A minibinder against a Prevotellaceae single-stranded DNA-binding protein

The starting design was a three-helix, 70-residue minibinder lying across the β-strands of a single-stranded DNA-binding protein from Prevotellaceae. All structures and binding effects described here came from computation, not measurement.

Target sequence: MLIGNVGQEPEIKYVDQGVAVARIRLATTERGYTLQNGTQVPDHTDWHNVILWRRLAEIVEKYVHKGDKLYIEGRIRYTTYDDKQGQRRYATEIWADNMEMLSPKSENGLSSTATE

Starting binder sequence: GSAEEAARKRRMARYFRRYFRSVAERVGDSKAYIRRLARRYLRAVEEAEDDEDYMGLASMEFHIEDLLAQ

Folding the sequences together gives this model.
């Protein structure tokens, strides 16, 4: 499970007779601190590709925006693609099974907990 | 069934052909690379066995767009 902030507007696509798919770039930040000797340890932010389908993707399209705080449950999936040099690249995706919006109520007034 | 699966493969193949044609127009100088990607993904559509396979192929677009933005 992950709790983080949406780093950019969600990307939405419709495929296969109107099946929605969405990607959220979710940022999780471990706060930095200062050691007793004055050494500073900076914040560390990890970026996650969260993939949502169908009902969850439709909710994302309507109600999720950059900066929103989300709770995500899902499964890790590994996918591959080829770059321009022909080298195989790997990406890690989180395929969401459940999402909760932790931000204040959106302008549409919908609080959502969704499963798919 | 088999007819439903064949129809789904046709729809997804059409979707990806349209997508990669659009990409090829945008990149200009990488058309050979885009044709290789298109061939790989159309083969993957033919090999897809379940809903997760098709949805995984659809999600790969996001990674292609990341590469094109660089």

Binder helix 1 lay against target Val15 and Asp16, and helix 2 against the stretch from target Thr80 to Lys84. Helix 3 ran across the sheet, meeting aromatic, aliphatic and charged side chains. Each candidate carried one or more binder swaps and was compared with the parent, the best design up to that point.

With L67P, the binder was predicted to bind worse. Leu67, near the end of helix 3, had rested on target Tyr81, and the variant could not be placed with confidence. Proline lacks the backbone NH that a helix needs, so it may have distorted that turn. The swap was dropped.

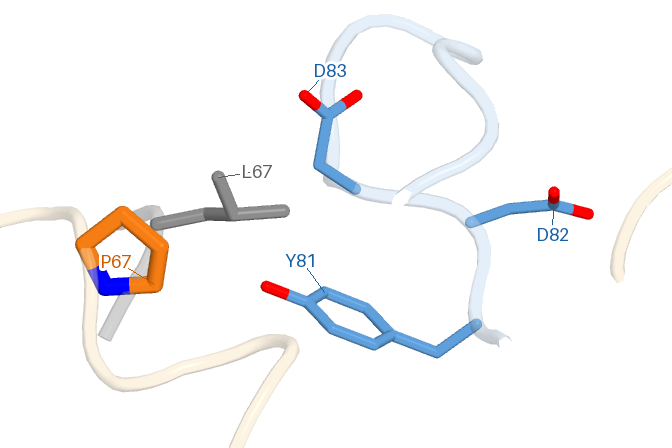
L67P near target Tyr81, Asp82 and Asp83, with the old side chain in gray, the new in orange and target residues in blue. Each close-up shows one of several predicted models, with close polar atoms joined by dashes; the text counts only contacts that most of the models share.

For Y19F+R26E+M55R+H63I, predicted binding improved. In helix 3, Met55 had lain against target Val19 and Trp53, whereas Arg55 lay against Trp53 and Trp95 and hydrogen-bonded to the target backbone at Ile51 and Ala96, despite the nearby positive charge of target Arg75. Arginine can offer both a long surface for aromatic rings and a hydrogen-bonding tip. Ile63 gave up the histidine's hydrogen bond to target Glu93 but added Thr79 to its contacts with Tyr81 and Ala91. Binder positions 19 and 26 had no lasting contact. No single swap could be credited, and all four entered the new parent.

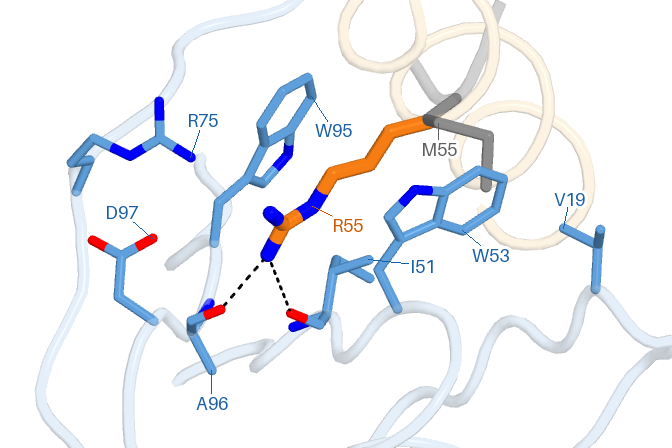
M55R among target Val19, Ile51, Trp53, Arg75, Trp95 and Ala96.

R8D+S30Y+Y41F+R55L was compared with that parent, and its predicted binding was judged worse. Leu55 still touched target Trp53 and Trp95 but could not make the arginine's backbone hydrogen bonds, one plausible cost. Binder Asp51 also lost hold of Trp53. The other swapped residues made no stable contacts, although Asp8 removed a positive charge from beside target Arg54. The parent stayed.

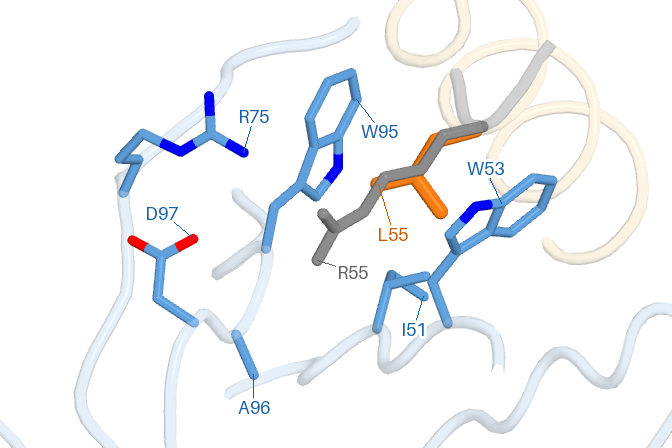
R55L beside target Ile51, Trp53, Trp95 and Ala96.

D66L modified the binder next, and its predicted affinity fell sharply. Asp66 in helix 3 had formed salt bridges with target Arg23 and Arg25. Leucine offers those arginines no opposite charge, which probably explains why no reliable pose emerged. Asp66 was retained.

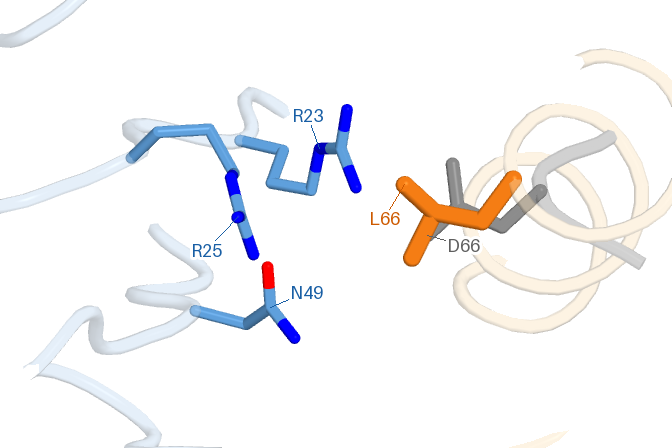
D66L facing target Arg23 and Arg25.

For R55I+F62W, the direction of predicted binding was downward. Phe62 in helix 3 had nestled among target Glu11, Lys13, Val21, Ala22 and Arg23. The larger tryptophan kept these neighbours and reached Ile12 and Ile51 too. Ile55 touched target Val21 and both tryptophans but gave up the backbone hydrogen bonds, while binder Asp51 again left Trp53. Broader packing may not have made up for the lost polar contacts. Neither swap was kept.

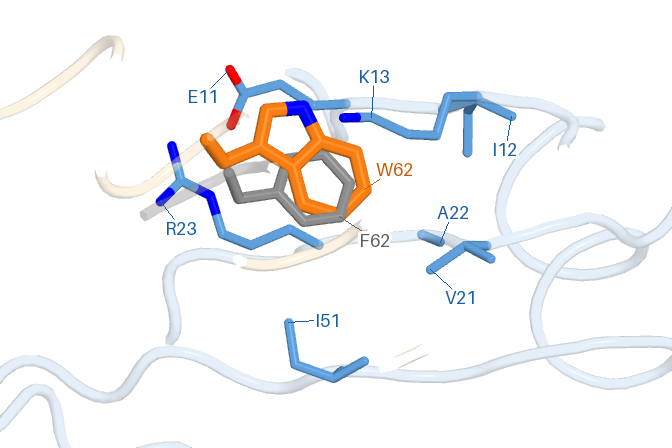
F62W among target Glu11, Ile12, Lys13, Val21, Ala22, Arg23 and Ile51.

With Y15G+A58M+E61D+F62L, the binder was expected to bind far worse, and no dependable pose was found. Tyr15 in helix 1 had covered target Val15, Ala58 had fitted against Val15, Val21 and Trp53, and Glu61 had paired with Lys13. The swaps removed two aromatic rings, shortened an acid and put bulk into a small space. Any of these could have hurt, and all were discarded.

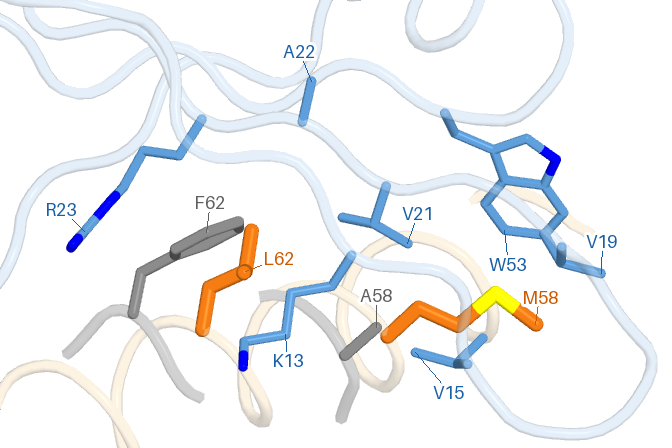
F62L and A58M near target Lys13, Val15, Val21, Arg23 and Trp53.

For V27T, predicted binding remained essentially unchanged. This binder loop position had no persistent target contact as either valine or the similarly shaped threonine, so there was little to gain or lose. The parent stood.

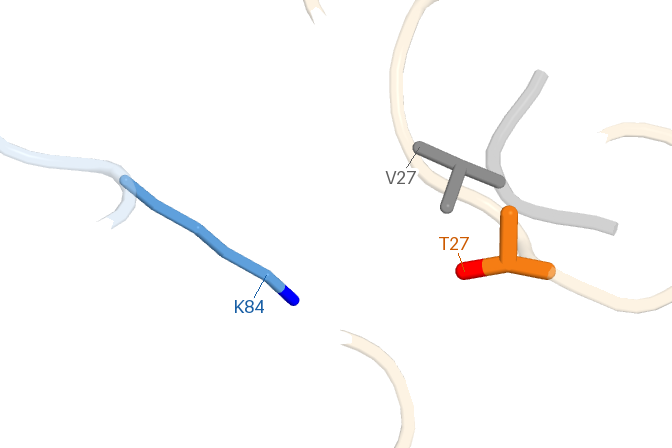
V27T with target Lys84.

G56S was set against the parent, and its computed binding was judged about equivalent. Gly56 in helix 3 had only grazed target Trp95. Serine packed against that ring, but binder Ile63 slipped away from target Ala91. These small shifts brought no net benefit, and glycine stayed.

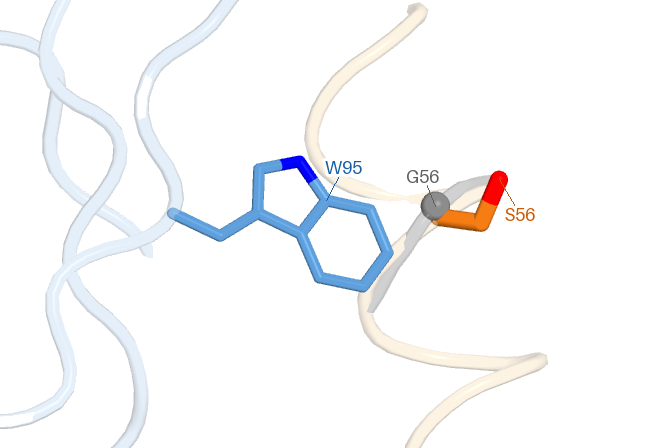
G56S next to target Trp95.

When Y33F was introduced, predicted affinity fell. Tyr33 in helix 2 had lain along target Asp82, Asp83 and Lys84, hydrogen-bonding to the Asp82 backbone. Phenylalanine kept Asp83 and Lys84 but lost Asp82, and binder Ile63 lost target Ala91. Since only a hydroxyl was removed, that group appeared useful beside this polar stretch. Tyrosine was retained.

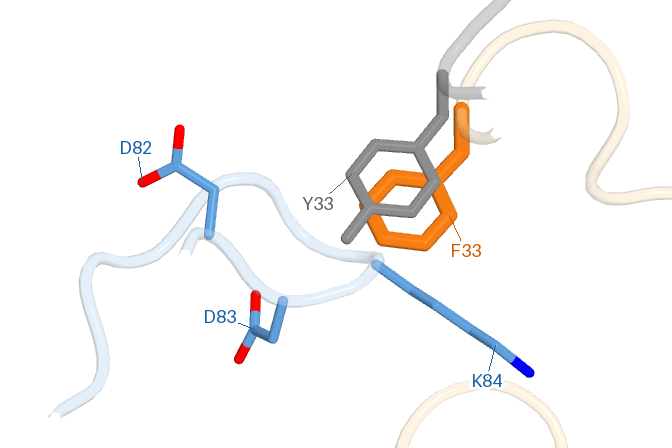
Y33F alongside target Asp82, Asp83 and Lys84.

For R11H+A58G+S59G+D66P, predicted binding headed steeply downward, leaving no trustworthy pose. Binder Arg11 had paired with target Asp16, and Ser59 had touched target Ile51 and hydrogen-bonded to Glu93. The swaps put these contacts at risk, along with the packing of Ala58 and the salt bridges of Asp66. Two glycines and a proline could also have destabilised helix 3. None was carried forward.

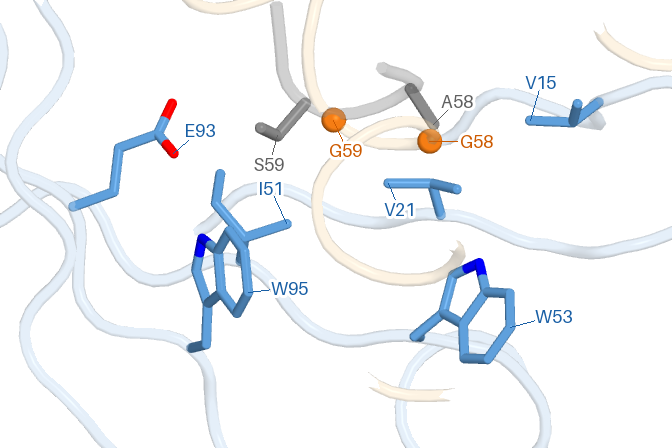
A58G and S59G over target Val15, Val21, Ile51, Trp53, Glu93 and Trp95.

With A58T+L67W, the binder was predicted to bind worse. Thr58 hydrogen-bonded to target Trp53 but lost the alanine's contact with Val21, and binder Asp51 lost its own hold on Trp53. Trp67 left target Tyr81 for Lys84. Both replacements may have been too bulky for their sites, though their effects could not be separated. The parent was unchanged.

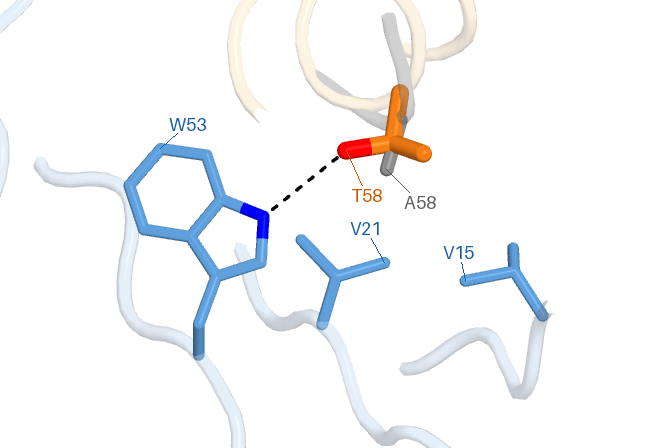
A58T beside target Val15, Val21 and Trp53.

For K9Y+D51E, modelled binding improved. Glu51 in helix 3 kept the aspartate's packing and hydrogen bond with target Trp53 and its salt bridge with Arg54, while coming near the like-charged Glu116. Position 9 in helix 1 had no lasting contact before or after. Elsewhere, binder Arg8 and Met12 reached target Val19 and Phe16 reached Val15, but Ala58 left Val15, and Tyr33 and Arg55 lost hydrogen bonds to the backbone of target Asp82 and Ile51, respectively. These mixed changes did not clearly explain the gain. The candidate became the parent.

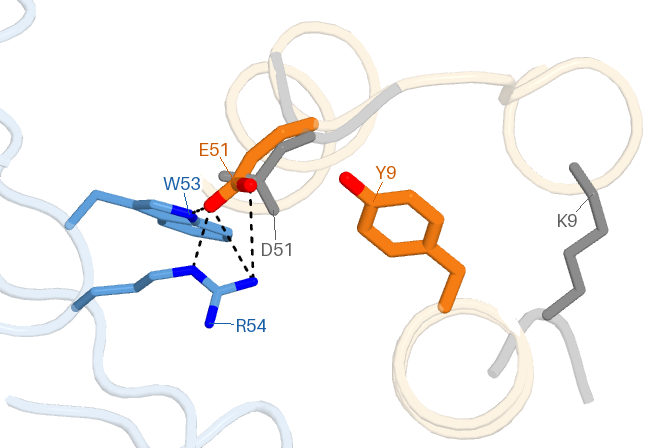
D51E and K9Y, with target Trp53 and Arg54.

G56R was weighed against this parent, and its predicted binding was judged about the same. Like serine earlier, arginine leaned on target Trp95 and found no other partner, so packing there seemed to add little by itself. The swap was not adopted.

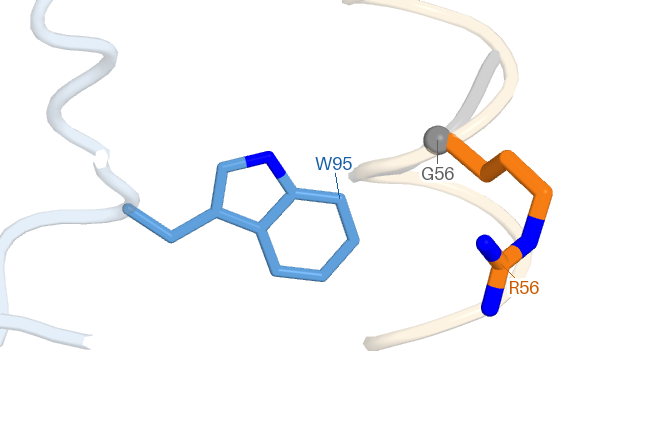
G56R next to target Trp95.

With L67M in place, predicted affinity held roughly steady. Methionine rested on target Tyr81 as leucine had, suggesting that either medium-sized, helix-friendly hydrophobic residue could serve. Leucine stayed.

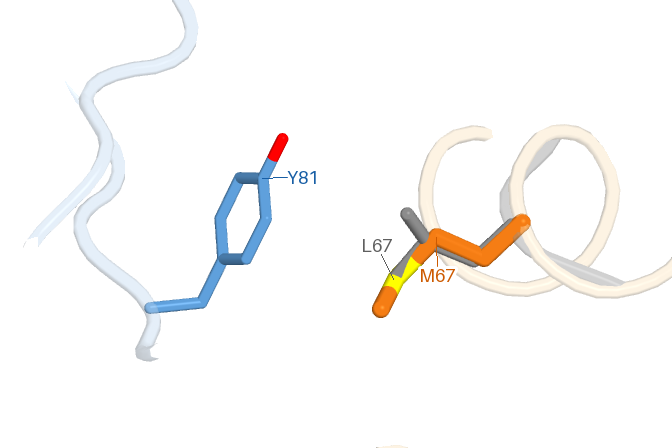
L67M against target Tyr81.

For E52D+R55E, the predicted direction of binding was downward. Glu52 in helix 3 had bridged target Arg75 and Arg77, and the shorter aspartate lost Arg77 while touching Trp95. Glu55 stayed on the tryptophans and turned repulsion from Arg75 into a salt bridge, but forfeited the arginine's links to the target's Ala96 backbone and Glu116. Matching one nearby charge apparently did not offset these losses. Both swaps were dropped.

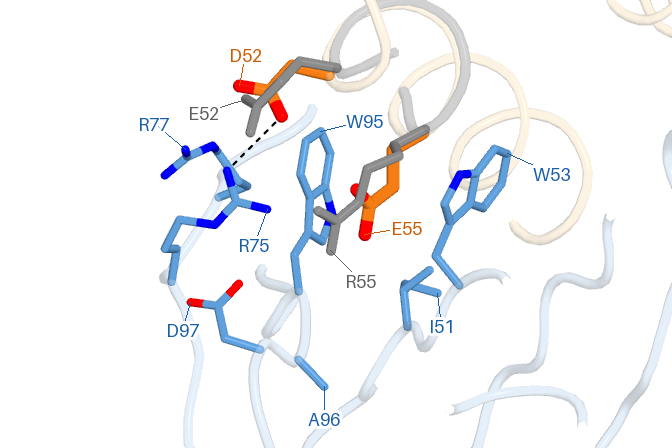
R55E and E52D near target Trp53, Arg75, Arg77, Trp95 and Ala96.

With R8S, the binder was predicted to bind better. Arg8 in helix 1 had touched target Val19 but sat close to the positive Arg54. Serine removed that charge and hydrogen-bonded to target Asp16. Binder Glu51 now packed against Arg54, although Met12 left Val19. Relief of repulsion and the new bond probably both helped. Asp8 had also removed the positive charge, but without bonding to Asp16 and alongside other swaps. R8S joined the parent.

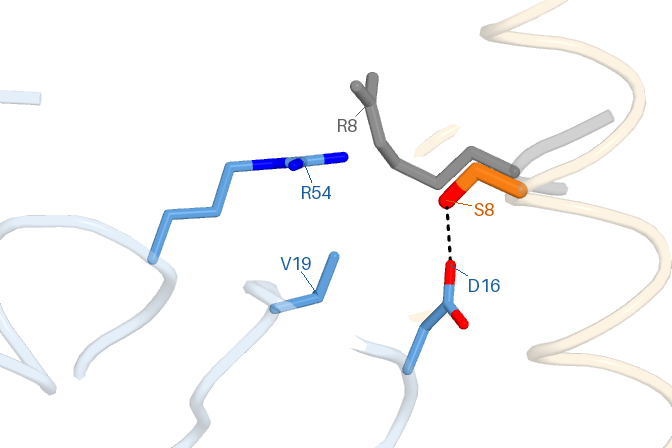
R8S near target Asp16, Val19 and Arg54.

For M12V+R40E+R55Y, predicted binding deteriorated. Val12 kept the methionine's contact with target Val15. Arg40 in helix 2 had hydrogen-bonded to the backbone of target Thr80, whereas glutamate made no stable contact. Tyr55 packed against target Ile51, Trp53 and Trp95 and bonded to the Ala96 backbone, so it was not obviously the culprit. Losing the Thr80 bond may have mattered, as may binder Phe62 leaving target Val21. The parent stood.

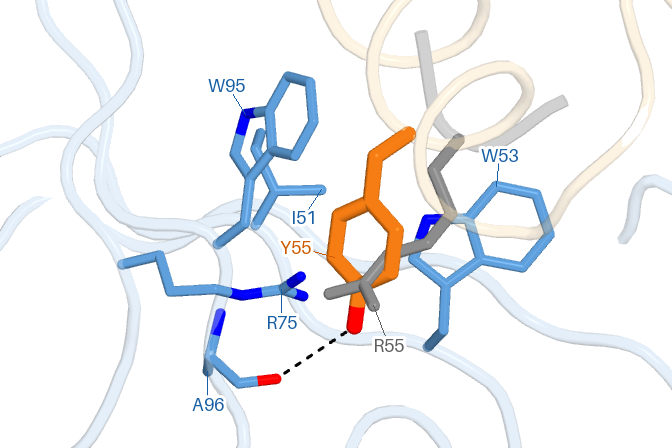
R55Y among target Ile51, Trp53, Arg75, Trp95 and Ala96.

S22R+L37V+G56R was compared with the parent, and its computed binding was judged better. This time Arg56 packed on target Thr79 as well as Trp95 and hydrogen-bonded to Thr79 and the Tyr78 backbone, despite nearby Arg77. In helix 2, Val37 kept the leucine's contact with target Tyr81, while Arg40 and Tyr41 gained hydrogen bonds to Thr80. Arg22 in helix 1 had no regular partner. Because G56R alone had been neutral in an earlier parent, its surroundings probably mattered, and the smaller Val37 may have let helix 2 settle closer. All three swaps were carried forward.

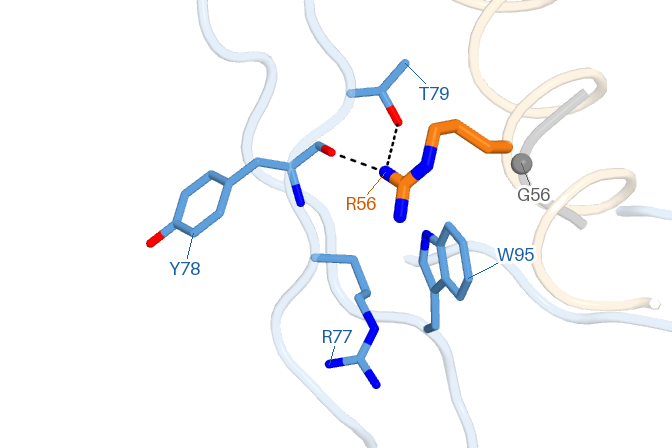
G56R with target Arg77, Tyr78, Thr79 and Trp95.

When the binder received R11L+Y33I+E61K+F62M, its predicted affinity plunged, and no credible pose remained. Leu11 could not form the salt bridge to target Asp16, and Lys61 put a positive charge where glutamate had paired with target Lys13. Ile33 and Met62 replaced rings that had rested on target Asp83 and Lys84 and in the site around Val21, respectively. Blame could not be divided, and the candidate was set aside.

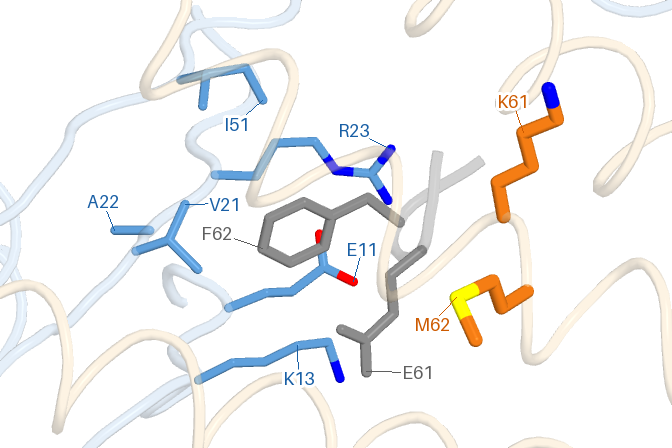
F62M and E61K laid onto the earlier design's pose, near target Glu11, Lys13, Val21, Ala22, Arg23 and Ile51.

The best design overall was the parent formed by S22R+L37V+G56R, which also carried Y19F+R26E+M55R+H63I, K9Y+D51E and R8S. It was predicted to bind far better than the start, with a confidently modelled interface.

Final binder sequence: GSAEEAASYRRMARYFRRFFRRVAEEVGDSKAYIRRVARRYLRAVEEAEDEEDYRRLASMEFIIEDLLAQ

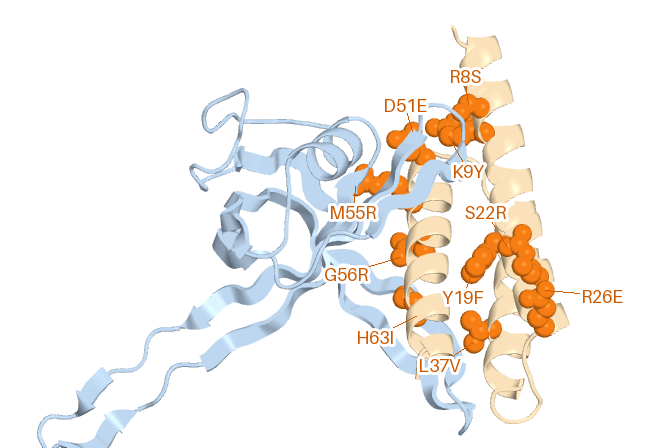
The whole final complex, with the target in pale blue, the binder in pale orange and side chains that differ from the start as orange spheres.

The predictions favored a binder whose helix 3 carried most of the interface, with packing on the sheet and acids facing the target's basic residues. The clearest requirement was Asp66 opposite target Arg23 and Arg25. The best design also paired Glu51, Glu52 and Glu61 with target Arg54, Arg77 and Lys13, respectively. Its packing came from Phe62 in the site around target Val21, a small Ala58 beside Trp53, and Ile63 and Leu67 on Tyr81, with methionine also tolerated at binder position 67. Arg55 and Arg56 lay on the target's tryptophans and reached polar partners beyond them, although support for these, as for many positions, came from grouped swaps.

On the flanking helices, the predictions favored a small, neutral hydrogen-bonding residue at position 8 and tyrosine over phenylalanine at 33. They also supported keeping Arg11 by target Asp16, Tyr15 on target Val15 and Arg40 by target Thr80. They argued against proline in helix 3 and against removing acids from the basic patches, and they gave reason for caution over extra bulk at 58, 62 or 67 and over trading hydrogen bonds for hydrophobic contact alone.